# Designing a minibinder against Pantoea YmgB/AriR

The target was the biofilm development protein YmgB/AriR from Pantoea, or possibly one domain of it. Its site was mostly helical surface, with a short loop alongside.

Target sequence: MKNNEHDISQEVLALVGRTVSQLLRREGTVMPEDLTKALQTMSEHTMEAKTRADCGELIIRLMKKMH

Starting binder, 94 residues: MSVEEIVEIVKEMLDKGESKEKIASVIESFIREEVKKFAKNDEERIEISAEIYYEVLKSLDPDKQRIFLAVMVVGAESNDDRVVGKVVLWHLLN

Structure prediction before any mutation:
């Protein structure tokens, strides 16, 4: 079932998936901090406003889970 | 077969210490059948796949969740990184 507040761009979703897969293979776990770093880099380099907004939203939400 | 049944099968396999590859094979076979029946396009394939992995994941205690995340990476890598992304975001944010 769709959920509009969770509708993120395919580019951001693919980045998260790739990052998670690499971390799970290498370290066996993934922490919210690892994802916020990747999302910040994407946000800084993207030319698309929606991608930047999606990254920002996810970063805020992930930071709330870091404690 | 139902989602509830695959959840129980995966739990039993985890309890027995079955390999990541074998567990991934079992759940991917189930997902393939569900996708065949219900997915109308590529985005629905990803959504159905992620939903099934997430249902299994959230049924598990934390130690088994860690193992199952590795199972998911093995199983979903051949399909799409977006499946892994959806499941882990749901897991971390909910």
């Amino acid at each position: 079932m769709k959920n509009n507040e969770h509708d993120i761009s395919q580019e951001v979703l693919a980045l998260v998936g790739r990052t998670v897969s690499q971390l799970l293979r290498r370290e066996g776990t993934v922490m919210p901090e690892d994802l916020t770093k990747a999302l910040q880099t994407m946000s800084e380099h993207t030319m698309e406003a929606k991608t930047r907004a999606d990254c920002g939203e996810l970063i805020i939400r992930l930071m709330k889970k870091m404690h | 077969m139902s989602v509830e049944e695959i959840v129980e099968i995966v739990k039993e396999m985890l309890d027995k210490g079955e390999s990541k590859e074998k567990i991934a094979s079992v759940i991917e076979s189930f997902i393939r059948e569900e996708v065949k029946k219900f997915a109308k396009n590529d985005e629905e394939r990803i959504e159905i796949s992620a939903e099934i992995y997430y249902e299994v994941l959230k049924s598990l205690d934390p130690d088994k969740q860690r193992i199952f995340l590795a199972v998911m990476v093995v199983g979903a890598e051949s399909n799409d990184d977006r499946v892994v992304g959806k499941v882990v975001l749901w897991h971390l944010l909910n």

The binder met the site mainly through helices 4 and 5. All structures and binding effects here were computed rather than measured. Each trial altered the best design so far, called the reference.

## Trial 1: K86L

Binder Lys86, in helix 5, lay against target Leu13. Leucine was predicted to strengthen binding and was kept. It touched the same residue, probably suiting that nonpolar neighbor better than a charged side chain did.

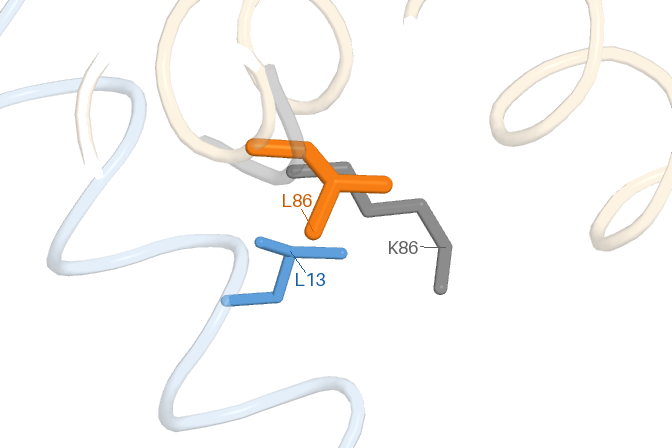
K86L beside target Leu13, with the old side chain gray, the new one orange and the target blue. Each close-up shows one of several predicted models, with close polar atoms joined by dashes; the description keeps to bonds found in a majority of the models.

## Trial 2: L93I

Near the binder's C-terminus, Leu93 touched target Arg61 and Leu62 and made a backbone hydrogen bond to Lys65. The calculation strongly disfavored isoleucine. It retained Arg61 and the hydrogen bond but lost Leu62, suggesting that this hydrophobic contact mattered.

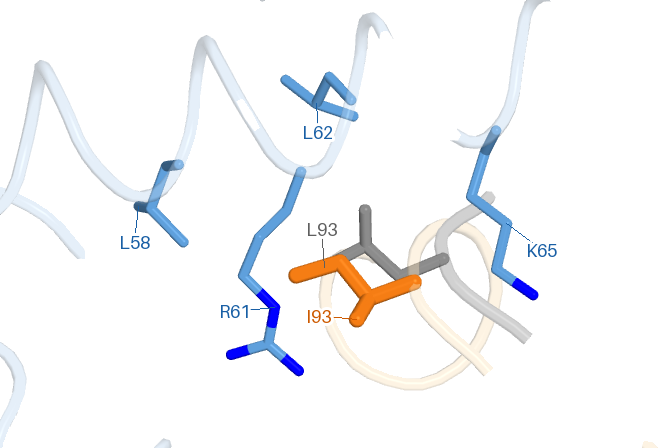
L93I with target Arg61, Leu62 and Lys65.

## Trial 3: D81F, L89A and L92F

Along binder helix 5, Asp81 touched target Gly17 and hydrogen-bonded to Ser21, Leu89 met Val16 and Leu58, and Leu92 met Pro32 and Leu62. The variant was a far poorer predicted binder. It could not be placed reliably on the target, so contacts offered no explanation.

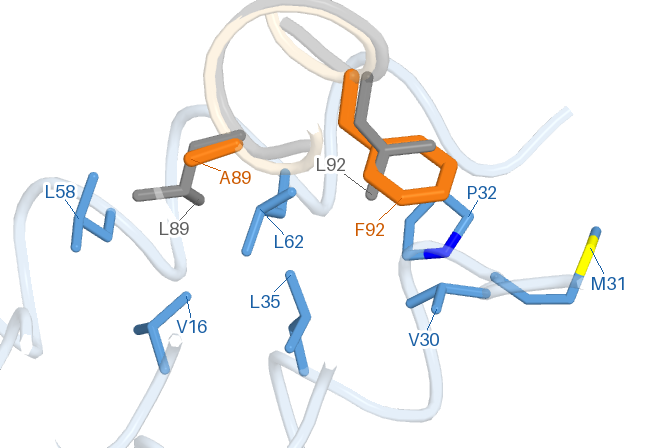
L92F and L89A overlaid on the reference pose, near target Val16, Pro32, Leu58 and Leu62.

## Trial 4: L69M

Binder Leu69, in helix 4, rested on target Leu24. Methionine was favored by the calculation and joined the reference. It still met Leu24, while helix 5 lost some packing against target Val16 and Val20, leaving the gain unexplained.

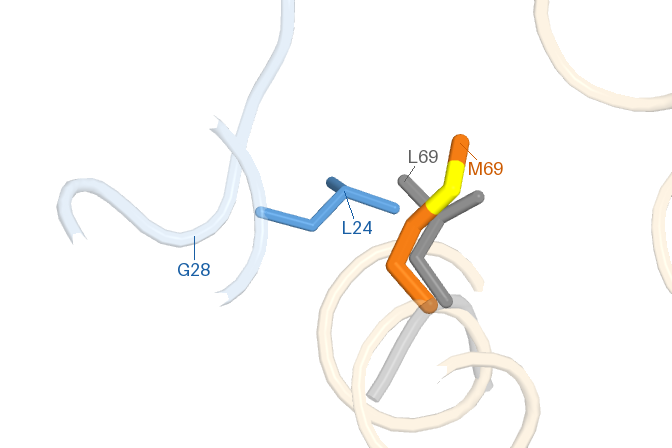
L69M with target Leu24 and Gly28.

## Trial 5: D81L, V87A and L92F

Binder Asp81 contacted target Gly17 and Ser21, Val87 had no steady partner, and Leu92 touched Pro32 and Leu62. Together the changes were predicted to boost binding, and all were carried forward.

Leu81 gave up the Ser21 hydrogen bond and lay over target Gly17 and Arg18, while Phe92 reached Val30, Met31, Pro32 and Leu35. A broad ring plausibly suited that nonpolar patch, though no change could be credited alone.

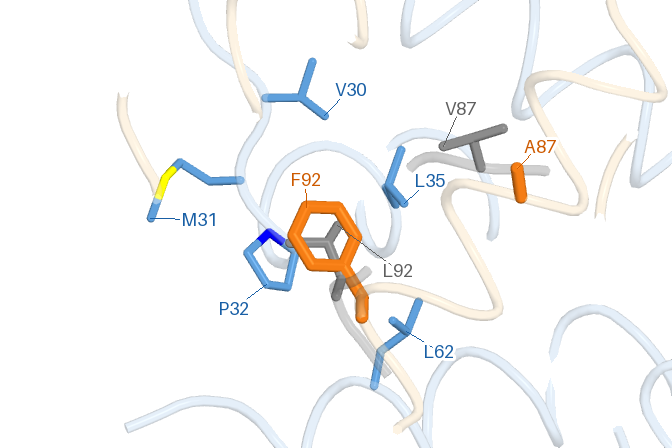
L92F and V87A with target Val30, Met31, Pro32 and Leu35.

## Trial 6: L93Y

Binder Leu93 now touched target Glu5, Arg61 and Leu62. Tyrosine was predicted to weaken binding sharply. It met Met1, Leu58 and Arg61 instead. Losing Leu62 from this position again looked costly, even though binder Phe92 picked up that contact.

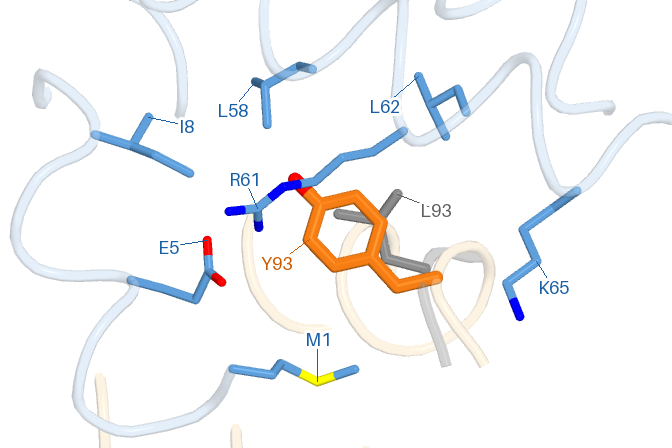
L93Y with target Met1, Leu58, Arg61 and Leu62.

## Trial 7: E47S, R82S and F92W

Binder Glu47, in helix 3, touched target His6. Arg82 hydrogen-bonded to target Gln10 and lay along Leu13 and Ala14, while Phe92 covered the nonpolar patch. The variant was expected to be a weaker binder. Tryptophan retained the patch, but both serines largely lost contact, perhaps being too short.

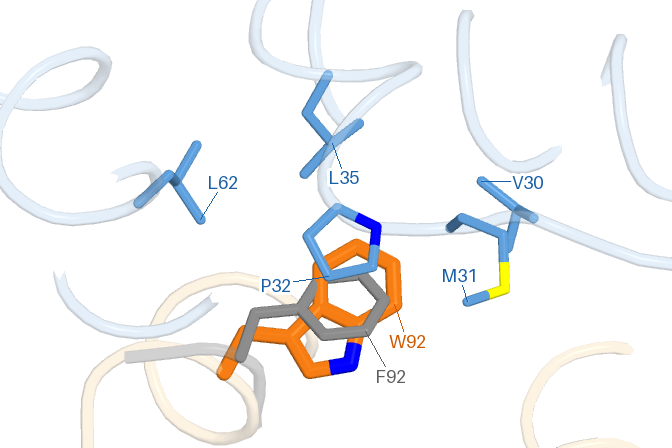
F92W with target Val30, Met31, Pro32 and Leu35.

## Trial 8: A70I

Binder Ala70, in helix 4, only grazed target Leu24. Isoleucine left predicted binding about the same and was not kept. It packed against Leu24, but binder Met69 lost target Val30, possibly an even trade.

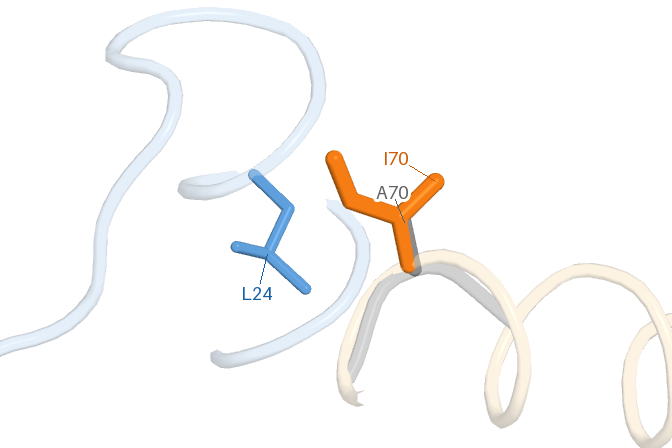
A70I beside target Leu24.

## Trial 9: E47F, M69W and R82W

Binder Glu47 met target His6, Met69 met Leu24 and Val30, and Arg82 spanned Gln10, Leu13 and Ala14. The calculation heavily disfavored this aromatic trio. Trp69 kept its partners, but Phe47 had no steady contact, and Trp82 lost Leu13 and the Gln10 hydrogen bond. Rigid rings may have fitted less readily than flexible chains.

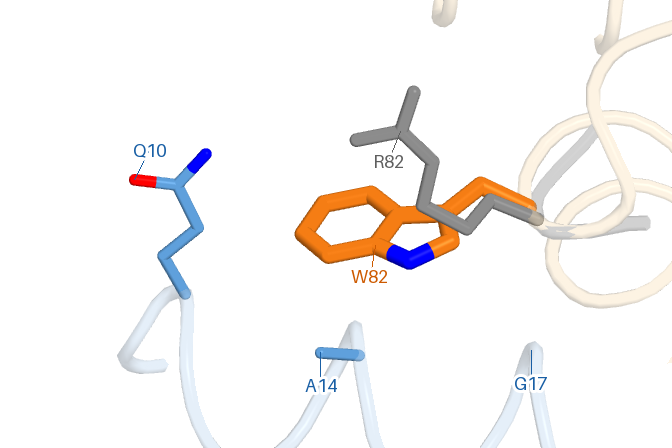
R82W near target Gln10, Ala14 and Gly17, with the old binder overlaid on the new pose.

## Trial 10: G85N

Binder Gly85, in helix 5, brushed target Leu13, Val16 and Gly17. Asparagine was predicted to diminish binding greatly. No reliable complex emerged, but the helices may have run too close together here to admit its side chain.

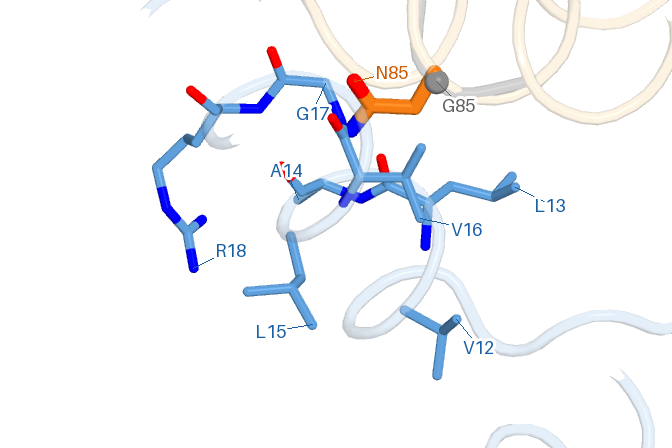
G85N overlaid on the reference pose, near target Leu13, Val16 and Gly17.

## Trial 11: L93I

This change returned on the updated reference, where binder Leu93 touched target Glu5, Arg61 and Leu62. Predicted binding hardly moved, and leucine stayed. Unlike in trial 2, isoleucine held Leu62 as well as Arg61, supporting the idea that reaching Leu62 mattered and depended on the surrounding design.

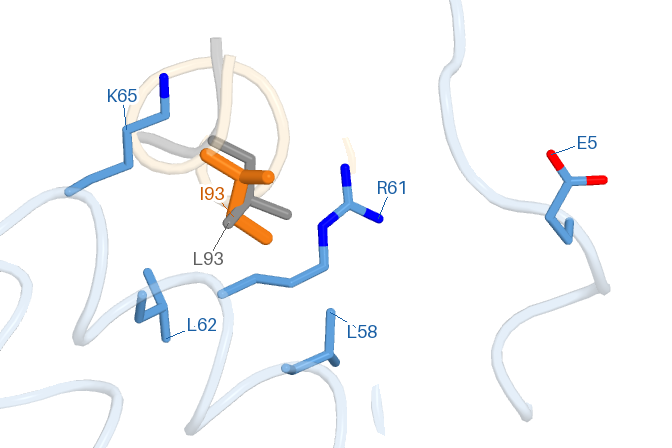
L93I with target Glu5, Arg61 and Leu62.

## Trial 12: D61S, R66K and H91L

Binder Arg66, in helix 4, touched target Thr29, while the binder's loop residue Asp61 and helix 5 residue His91 had no steady partners. The calculation was indifferent, so the reference stood. Lys66 preserved the charge and the Thr29 contact, and the others remained unengaged.

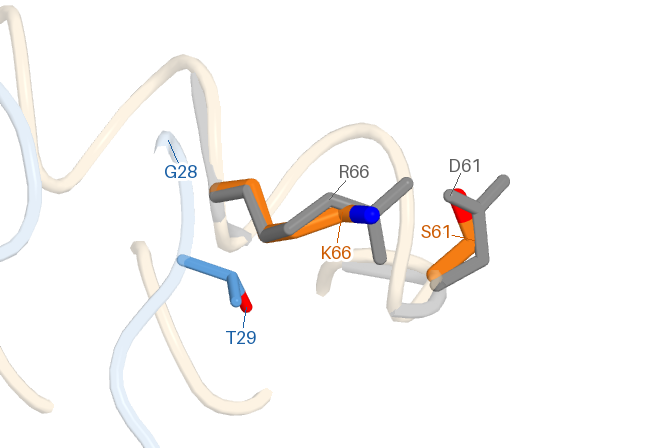
R66K and D61S with target Gly28 and Thr29.

## Trial 13: M69W

Binder Met69 bridged target Leu24 and Val30. Tryptophan alone made a poorer predicted binder. It touched Val20 and Leu24, and binder Arg66 lost target Thr29. Its bulk may have disturbed packing by the loop, outweighing a salt bridge gained between binder Glu77 and target Arg25.

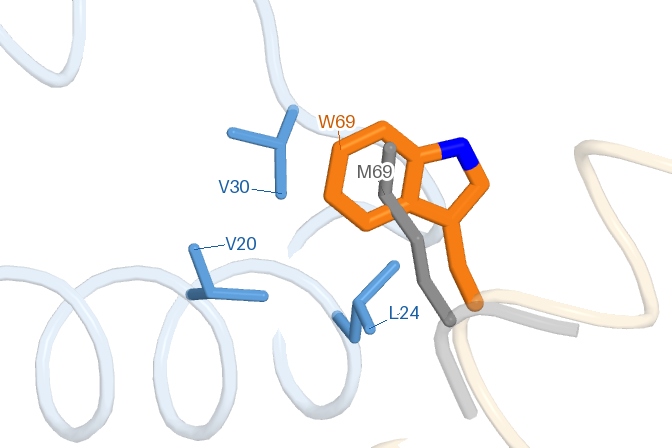
M69W with target Val20, Leu24 and Val30.

## Trial 14: E43D

Binder Glu43, in helix 3, made no lasting target contact. Predicted binding was essentially unchanged with aspartate, which was not adopted. The shorter acid merely skimmed target Gln10, probably too lightly to matter.

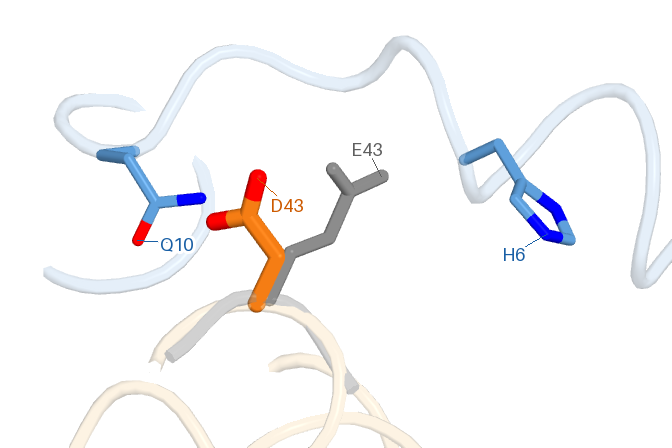
E43D with target His6 and Gln10.

## Trial 15: E47Q

Binder Glu47 leaned on target His6. Glutamine was neither favored nor disfavored by the calculation, and glutamate remained. The neutral amide hydrogen-bonded to target Asn3 instead, apparently exchanging one peripheral contact for another.

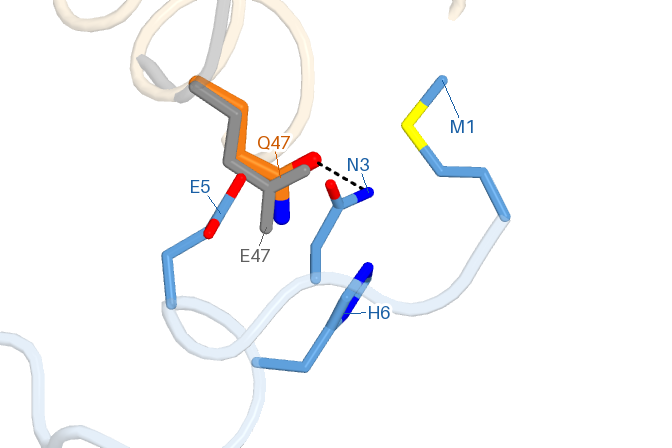
E47Q with target Asn3 and His6.

## Trial 16: R66M

Binder Arg66 lay against target Thr29. With methionine, the design was expected to bind about equally well, so the reference held. The contact survived, suggesting that it needed no positive charge.

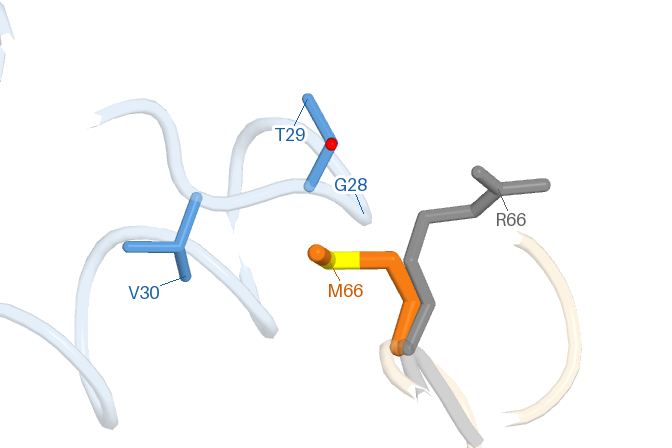
R66M with target Gly28, Thr29 and Val30.

## Trial 17: V73N, V88F and F92V

Binder Val73, in helix 4, touched target Ser21. In helix 5, Val88 met target Val20 and Phe92 covered the patch around Pro32. The combination was predicted to weaken binding severely.

Asn73 hydrogen-bonded to Ser21 and Phe88 extended to target Val30 and Leu35, but Val92 left the patch and only grazed Leu62 and Lys65. Losing that ring was a plausible cause, though it was not tested alone.

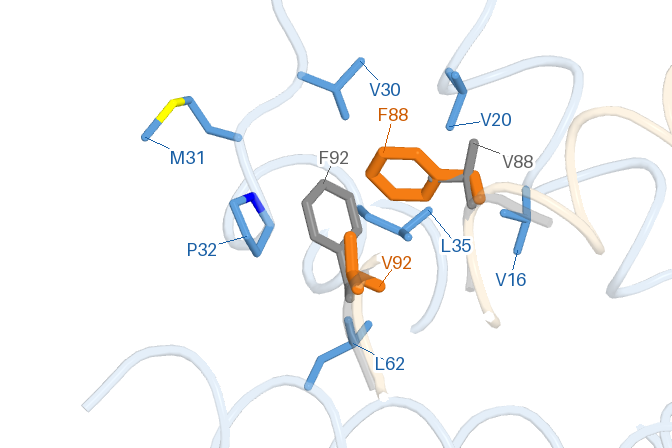
F92V and V88F with target Val20, Val30, Pro32 and Leu35.

## Trial 18: R66K

Binder Arg66, still beside target Thr29, became lysine with no accompanying changes. Predicted binding stayed level, and arginine was retained. Lysine also reached Thr29, presumably because it too is long and flexible, although binder Met69 lost target Val30.

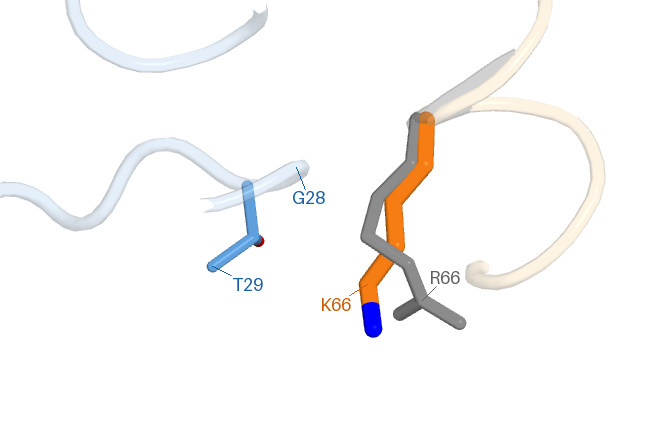
R66K with target Gly28 and Thr29.

## The resulting design: L69M, D81L, K86L, V87A and L92F

The best design came from trial 5. It was a far better predicted binder than the start, with a confidently modelled interface.

Final sequence: MSVEEIVEIVKEMLDKGESKEKIASVIESFIREEVKKFAKNDEERIEISAEIYYEVLKSLDPDKQRIFMAVMVVGAESNDLRVVGLAVLWHFLN

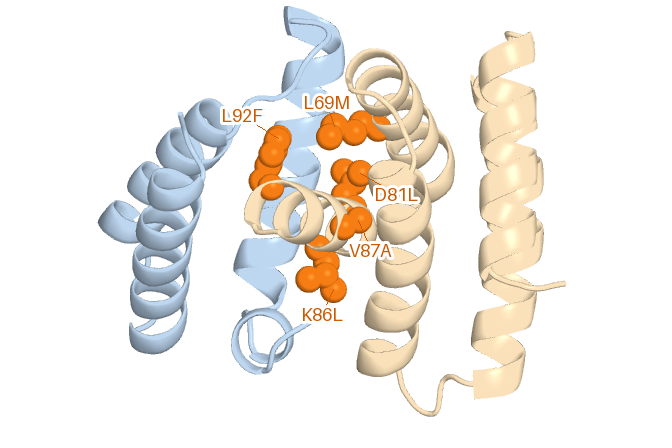
The final complex, with the target pale blue, the binder pale orange and side chains that differ from the start as orange spheres.

## What this target wanted

The predictions favored a largely nonpolar face on binder helix 5. Leu81, Val84, Leu86, Val88 and Leu89 followed the target helix from Leu13 to Val20, with Arg82 adding a hydrogen bond to target Gln10. Aromatic Phe92 covered target Val30, Met31, Pro32 and Leu35, and aliphatic Leu93 reached Leu62. On helix 4, methionine was preferred at position 69, against target Leu24, while position 66 accepted long side chains with or without charge.

The single changes to avoid, by these predictions, were asparagine in place of binder Gly85, tryptophan at 69, and replacements at 93 that let go of target Leu62. Combinations that shrank binder Leu89 or Phe92, or replaced Arg82, were also disfavored, although those changes were never isolated.